Substitutions in a minibinder against Arcanobacterium ribonuclease VapC

The starting design is a 64-residue minibinder that lays two helices across a mostly helical surface of ribonuclease VapC from Arcanobacterium.

Target: MKYLLDTNVISALRRPEKNQSVFDWAKNIPPEDTYICSLTAAEIGRGIKAIAAKDELQARVLTQWFEGQVLPAFSGRILSFDLDAALIFRNFEVPAKAPIDDAYIAAIAQAHGLTVVSRNTKHFLPLGIDVVSP

Starting binder: DEDEEFRRRMKREYRKSFRFYKKQAKKDPDLKERIKMLLQTYGMPDFDFDEFFDDDDDDDYFDR

The two are predicted to dock like this:
């Protein structure tokens, strides 16, 4: 089974001592079976930029983590929102039934036959896609 | 200087997660390589993972 990790799962694994349920799930999953999407990369990057206004050293730490570790580790496994995903996304009832950003992620996952991994599965269940909580 | 302050901040930010990954790798040898890969993917960059896993008593790695 192959997985698309949402942002909170990726962030949780930076601090596994504070997120042991996510670690317990992840330790049994081959890394090559895990994917992220480009929208998650944008979300993390925008979050780091917001932090930089308040704490430049923390933003630098997070940048080194994301650009120095996460992006290289997922090379070849970072998926884009393409036409196949768009033709799935158009059928989702958003924002009425789910957050629109989660619907983009869900569409990418379904286009690639991936299961979404999220700590907020209630955001994905109304979309009728495969989702698990770690 | 700023690079030294950055490195001290980075070590402080990752101290507990680093110790947690090492403890998990010692506790479950069948998962050691998988836990190493998790640390390499989501953990502290610019870290000597081979030295880390080969040192059985390095609980004070970040206390220096």
């Amino acid at each position: 089974m192959k997985y698309l990790l949402d942002t909170n799962v990726i962030s949780a694994l930076r601090r596994p001592e504070k997120n042991q349920s996510v670690f317990d799930w992840a330790k049994n999953i081959p890394p090559e079976d895990t994917y992220i999407c480009s929208l998650t990369a944008a979300e993390i990057g925008r979050g780091i930029k917001a932090i930089a206004a308040k704490d430049e050293l923390q933003a630098r730490v997070l940048t080194q983590w994301f650009e120095g570790q996460v992006l290289p580790a997922f090379s070849g496994r970072i998926l884009s929102f393409d036409l196949d995903a768009a033709l799935i996304f158009r059928n989702f009832e958003v924002p009425a039934k789910a957050p629109i950003d989660d619907a983009y992620i869900a569409a990418i996952a379904q286009a690639h036959g991936l299961t979404v991994v999220s700590r907020n599965t209630k955001h994905f269940l109304p979309l009728g896609i495969d989702v698990v909580s770690p | 200087d700023e690079d030294e302050e950055f490195r001290r901040r980075m070590k402080r930010e990752y101290r507990k997660s680093f110790r947690f990954y090492k403890k998990q790798a010692k506790k479950d040898p069948d998962l050691k390589e998988r836990i190493k890969m998790l640390l390499q993917t989501y953990g502290m960059p610019d870290f000597d993972f081979d030295e880390f896993f080969d040192d059985d008593d390095d609980d004070d790695y970040f206390d220096r």

Binder helix 1 runs from target L57, R60 and V61 to target P16 and F23. Helix 2 covers target F23 and K27 and reaches a hydrophobic patch formed by target I10, L13 and F74. All structures and binding effects here are computed predictions, not measurements. Residues belong to the binder unless marked as the target's.

Mutant 1. Y42F removes the hydroxyl from a helix 2 ring resting on target I10, L13 and F74, and F47V shrinks a loop residue with no lasting contact. The pair ranks higher and becomes the parent. F42 keeps those contacts and the backbone hydrogen bond to target W65. Phenylalanine may suit the nonpolar patch better, though neither substitution is tested alone.

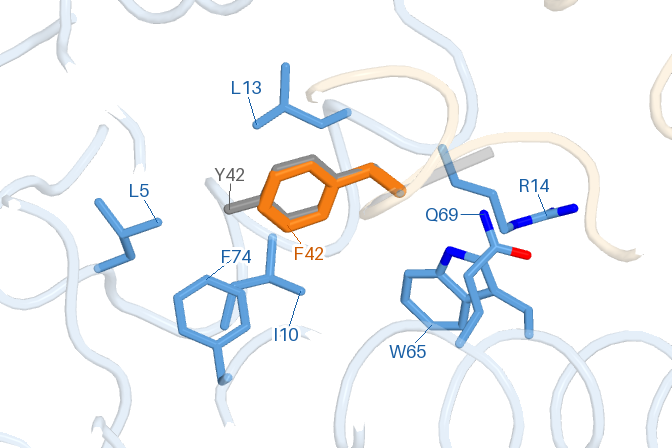
Y42F near target I10, L13 and F74, with the old side chain gray, the new one orange and target residues blue. These views use one predicted model apiece and draw its polar contacts as dashes; the discussion ignores those that don't recur across predictions.

Mutant 2. R34T and I35L alter helix 2, where R34 lies along target K27, N28 and I29, and I35 meets target F23. The result is a predicted loss. L35 preserves its contact, but T34 reaches only target K27, and Y21 loses its hydrogen bond to the target L13 backbone. Threonine's shorter reach may contribute.

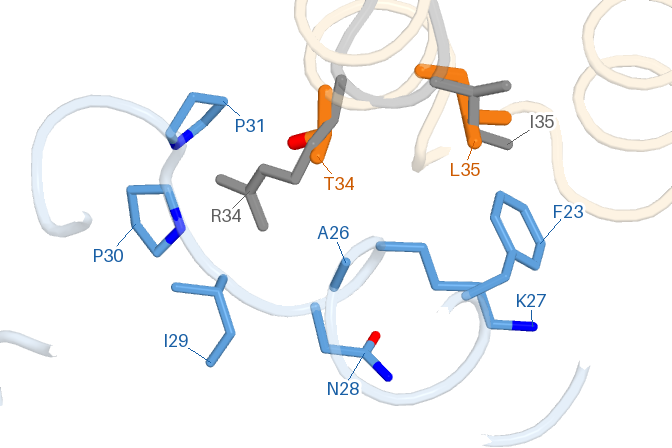
R34T and I35L beside target F23, K27, N28 and I29.

Mutant 3. E13L replaces a helix 1 glutamate touching target V61, and D28S a loop aspartate grazing target K27. The mutant scores far below the parent. L13 still meets target V61, while S28 has no stable partner. Hydrogen bonds from R9 to target Q58 and Q40 to target Q69 disappear, but the local contacts hardly explain so large a drop.

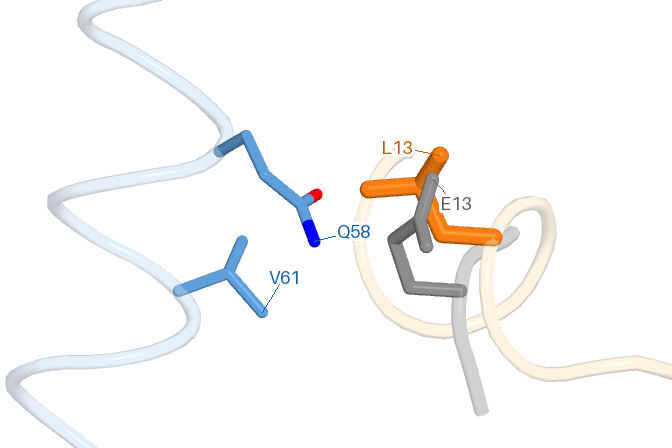
E13L beside target Q58 and V61.

Mutant 4. E5R and Y14F change helix 1, where E5 touches target L57 and Y14 touches target R14 and V61. M44P changes a loop residue brushing target Q69. The combination outperforms in silico and is carried forward. F14 lies against target R14 and W65, P44 makes a backbone hydrogen bond to target Q69, and R5 only skims target L57. E13 gains a salt bridge to target R14 and a hydrogen bond to target Q58. A better-seated ring or a stiffer loop could be responsible.

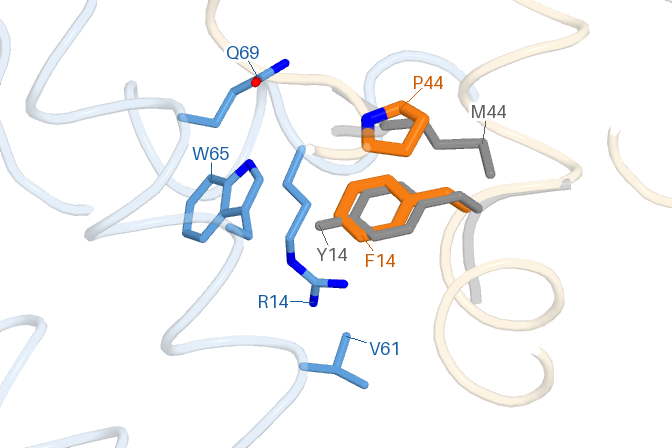
Y14F and M44P with target R14, V61, W65 and Q69.

Mutant 5. D1S changes the free N-terminus, and T41A trims a helix 2 residue contacting target A73 and F74. The ranking hardly moves, so the parent stays. A41 trades those contacts for a main-chain hydrogen bond with target V70, which may compensate.

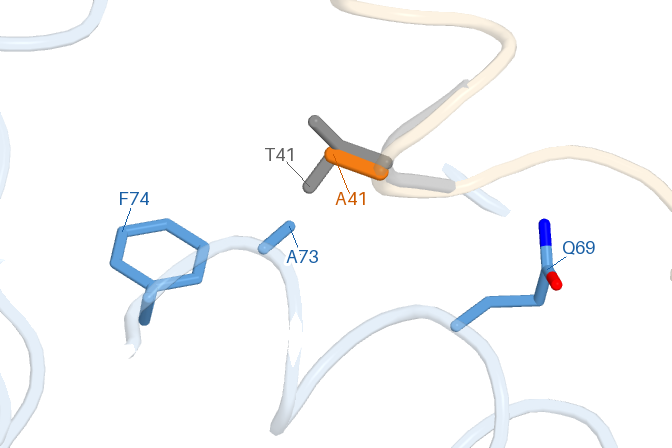
T41A near target Q69, A73 and F74.

Mutant 6. F14Q removes the ring against target R14 and W65, and P45Y replaces a loop proline on target Q64 and W65. This mutant ranks lower. Q14 merely grazes target V61, Y45 meets target Q64, G68 and Q69, and E13 loses its salt bridge. New hydrogen bonds from S17 apparently cannot offset the lost packing around target W65.

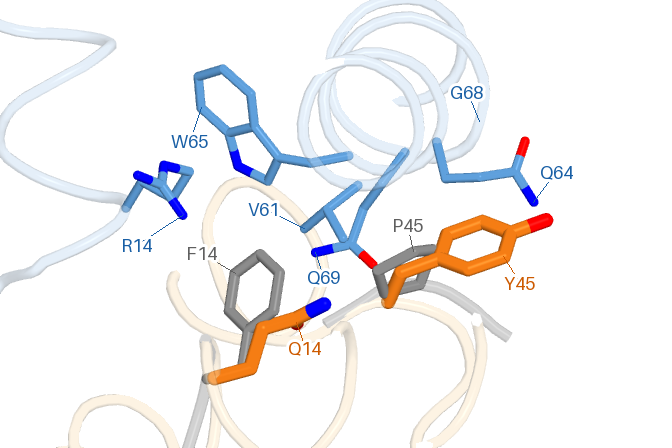
P45Y and F14Q among target R14, V61, Q64, W65 and Q69.

Mutant 7. F6V, E13D and K16P all fall in helix 1. F6 covers target R60, V61 and Q64, E13 bonds to target R14 and Q58, and K16 touches target E17. Predicted binding is essentially unchanged. V6 meets target L57 and R60, D13 loses the polar bonds, and P16 keeps its neighbour. A new salt bridge from E2 to target R60 may balance the losses.

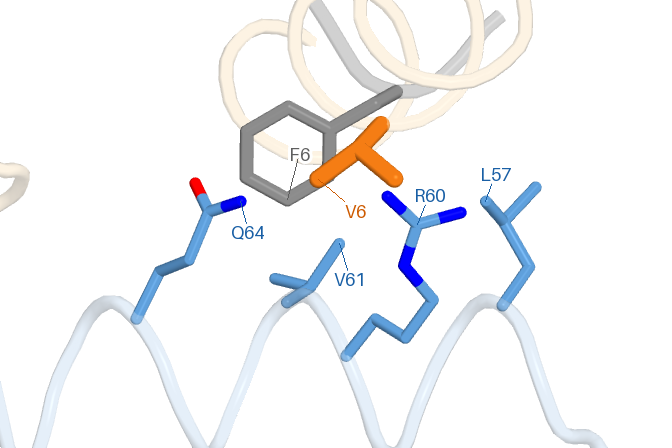
F6V beside target L57, R60, V61 and Q64.

Mutant 8. R12E reverses a charge with no steady partner, E13D shortens the acid paired with target R14, and Q40E changes a residue with a backbone hydrogen bond to target Q69. The mutant scores level with the parent. Here D13 retains its bonds to target R14 and Q58, and E40 keeps the backbone bond, which probably explains the tolerance.

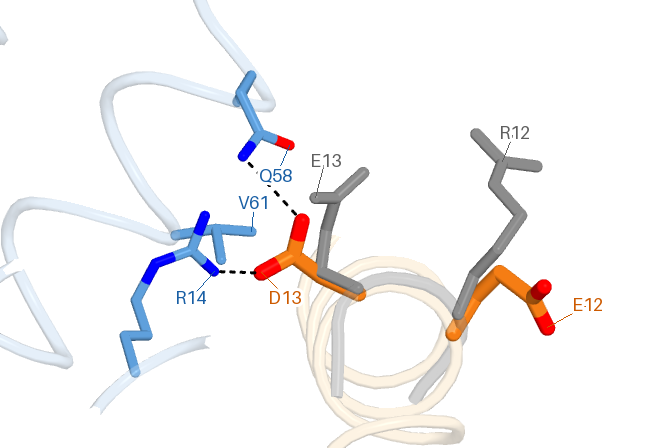
E13D and R12E with target R14, Q58 and V61.

Mutant 9. Y21V and F42M each remove a ring. Y21, in helix 1, hydrogen-bonds to the target L13 backbone and rests on target P16 and F23, while F42 sits against target I10, L13, V70 and F74. A large predicted loss follows. V21 loses the bond and scarcely reaches its neighbours, and M42 retains only target L13 from its patch. Both helices probably lose an anchor.

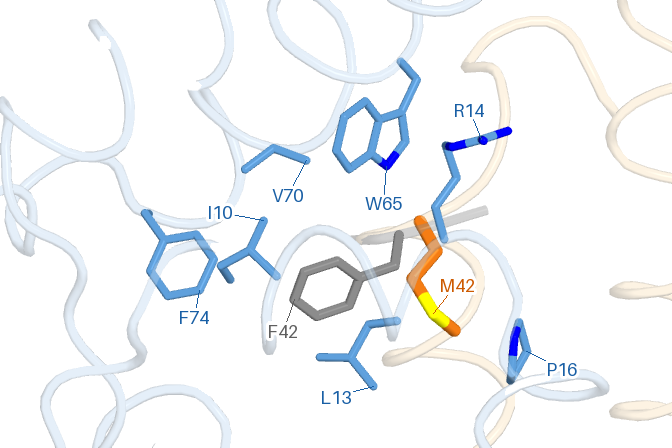
F42M among target I10, L13, V70 and F74.

Mutant 10. F42M, in the same hydrophobic patch, now accompanies M10L, at a helix 1 site touching target V61 and Q64. The pair underperforms in silico. L10 gives up target Q64 and M42 gives up target V70, suggesting a looser fit. The milder drop than in mutant 9 hints that Y21V is costly there.

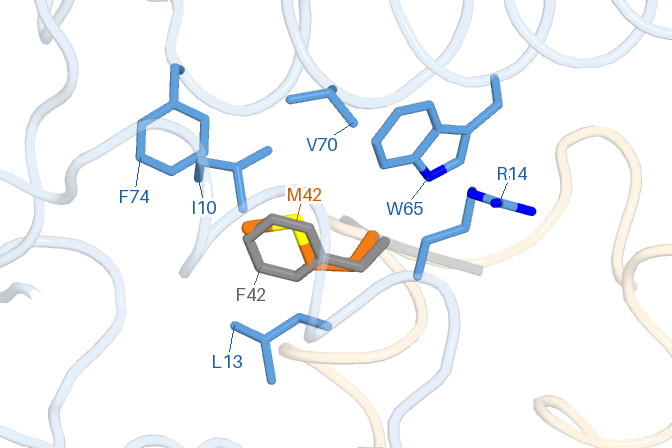
F42M facing target I10, L13, W65, V70 and F74.

Mutant 11. E2F changes a residue skimming target R60, F20L removes a helix 1 ring spanning target P16, E17, Q20 and F23, and F42K puts a charge at the hydrophobic patch. The mutant ranks far lower, and its placement on the target is unreliable. The cost of burying lysine is a plausible cause, though the other substitutions may contribute.

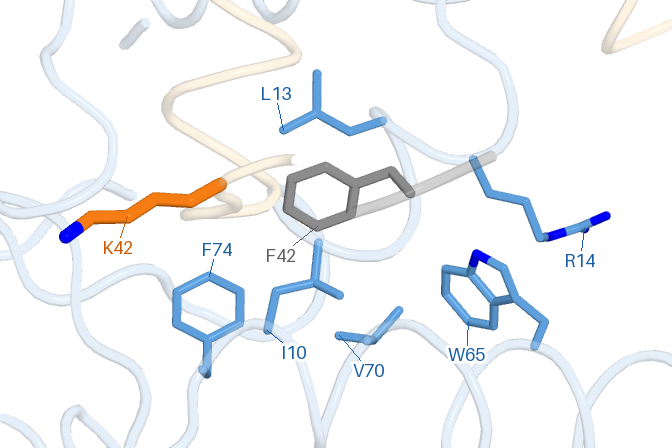
F42K overlaid on the parent's pose, near target I10, L13, V70 and F74.

Mutant 12. E13D shortens the partner of target R14 and Q58, and S17A removes a helix 1 hydroxyl beside target P16. Neither a gain nor a loss is predicted. D13 keeps both polar bonds and A17 still touches target P16, so the hydroxyl seems dispensable.

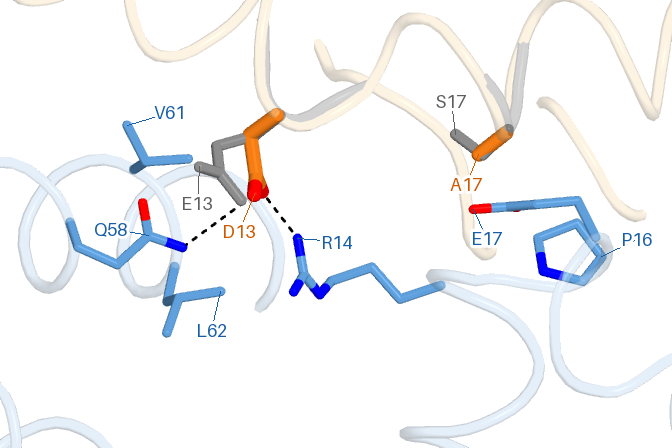
E13D and S17A with target R14, P16, Q58 and V61.

Mutant 13. F14S takes away the ring on target R14 and W65, and L31Q replaces a loop leucine against target K27. The pair scores below the parent. S14 makes no lasting contact, Q31 only brushes target K27 and N28, and E13 loses its salt bridge. As in mutant 6, the ring at 14 appears to support neighbouring contacts.

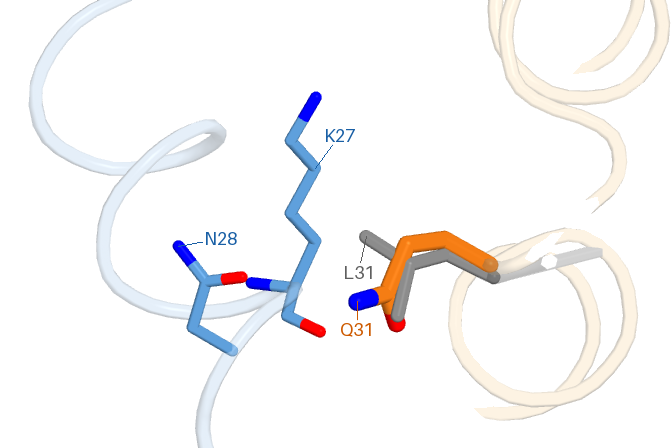
L31Q beside target K27 and N28.

Mutant 14. S17A, next to target P16, is combined with T41A, next to target A73 and F74. The mutant ranks alongside the parent. A17 holds its contact and A41 again forms a main-chain bond with target V70, suggesting that alanine suffices at both sites.

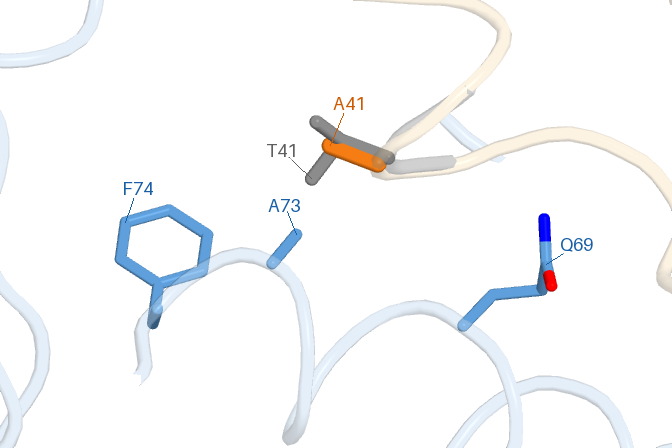
T41A with target Q69, A73 and F74.

Mutant 15. F14Y restores a hydroxyl near target R14 and W65, Y21R replaces the ring on target P16 and F23, and T41A trims the contact with target A73 and F74. The predicted loss is large. Y14 touches its neighbours only lightly, and A41 behaves as before. R21 keeps the bond to the target L13 backbone but loses target F23. Since T41A is tolerated elsewhere, positions 14 and 21 are the likelier causes.

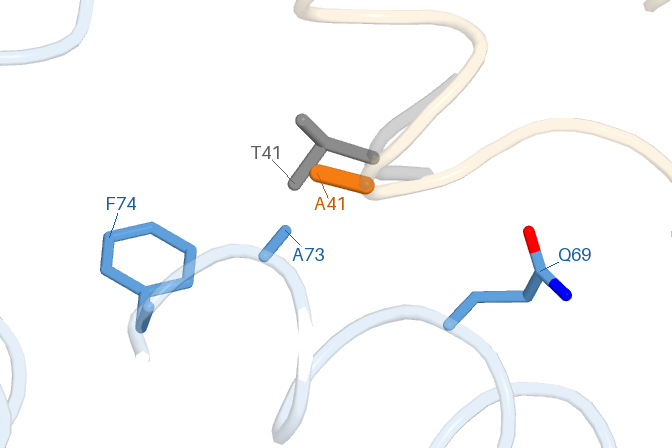
T41A alongside target Q69, A73 and F74.

Mutant 16. D28E lengthens an acid grazing target K27, I35V shortens a side chain on target F23, and F42E places an acid against target I10, L13, V70 and F74. The mutant underperforms heavily in silico, with no dependable bound arrangement. Together with mutant 11, this suggests that the patch rejects either charge, although neither mutant isolates position 42.

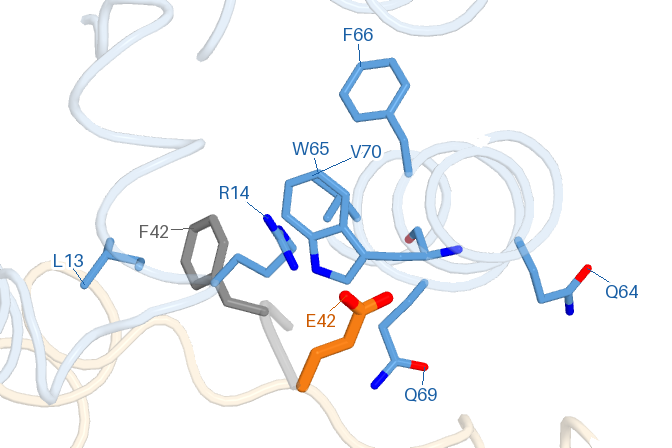
F42E overlaid on the parent's pose, near target L13, W65 and V70.

Mutant 17. E13R reverses the charge paired with target R14, and Q40L changes the residue with a backbone bond to target Q69. The pair ranks far below the parent and cannot be placed with confidence. Repulsion between R13 and target R14 is a reasonable inference, but an effect of Q40L is not excluded.

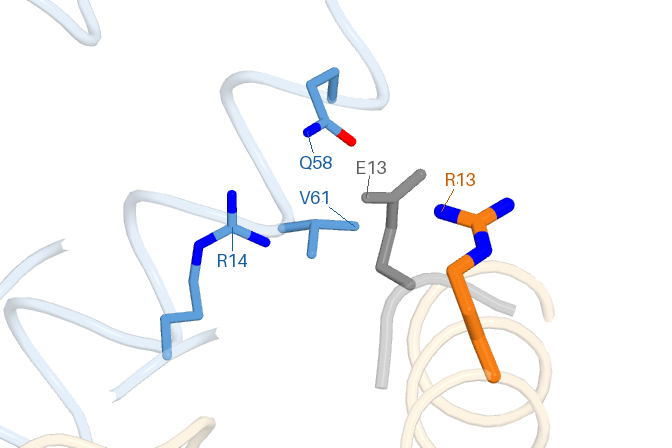
E13R overlaid on the parent's pose, near target R14, Q58 and V61.

Mutant 18. R9L and E13M replace helix 1 residues that form salt bridges with target D55 and R14, respectively, and hydrogen-bond to target Q58. The mutant scores about the same as the parent. Those polar bonds vanish, but L9 lies against target L57, Q58 and V61, and M13 against target Q58, V61 and L62. Nonpolar packing may make up the difference.

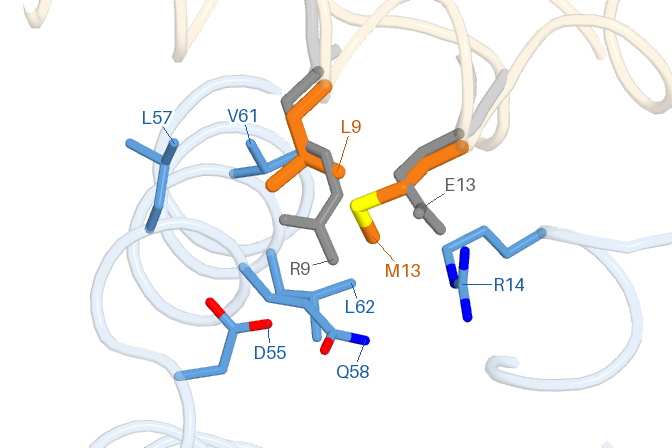
E13M and R9L among target R14, D55, L57, Q58, V61 and L62.

The best design is mutant 4, which carries E5R, Y14F, Y42F, M44P and F47V. It ranks above the starting design, and its interface is predicted with confidence.

Final binder: DEDERFRRRMKREFRKSFRFYKKQAKKDPDLKERIKMLLQTFGPPDVDFDEFFDDDDDDDYFDR

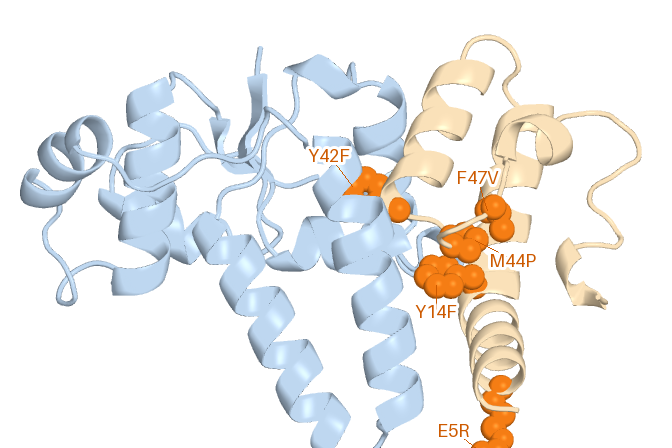
The final complex, with the target pale blue, the binder pale orange and side chains that differ from the start as orange spheres.

For this target, the predictions favor an interface built on aromatic side chains: F42 against target I10, L13, V70 and F74, F14 against target R14 and W65, and Y21 on target P16 and F23, hydrogen-bonded to the target L13 backbone. F20, I35 and L38 complete the cover around target F23. M10, the long R34 and loop prolines P44 and P45 appear worth keeping, though all the evidence comes from combined substitutions.

Position 13 accepts either acid, or methionine alongside L9, although leucine there fares poorly when paired with D28S. Positions 17 and 41 tolerate alanine. The predictions disfavor designs with a charge or methionine at 42, glutamine or serine at 14, no ring at 21, or an arginine at 13 facing target R14.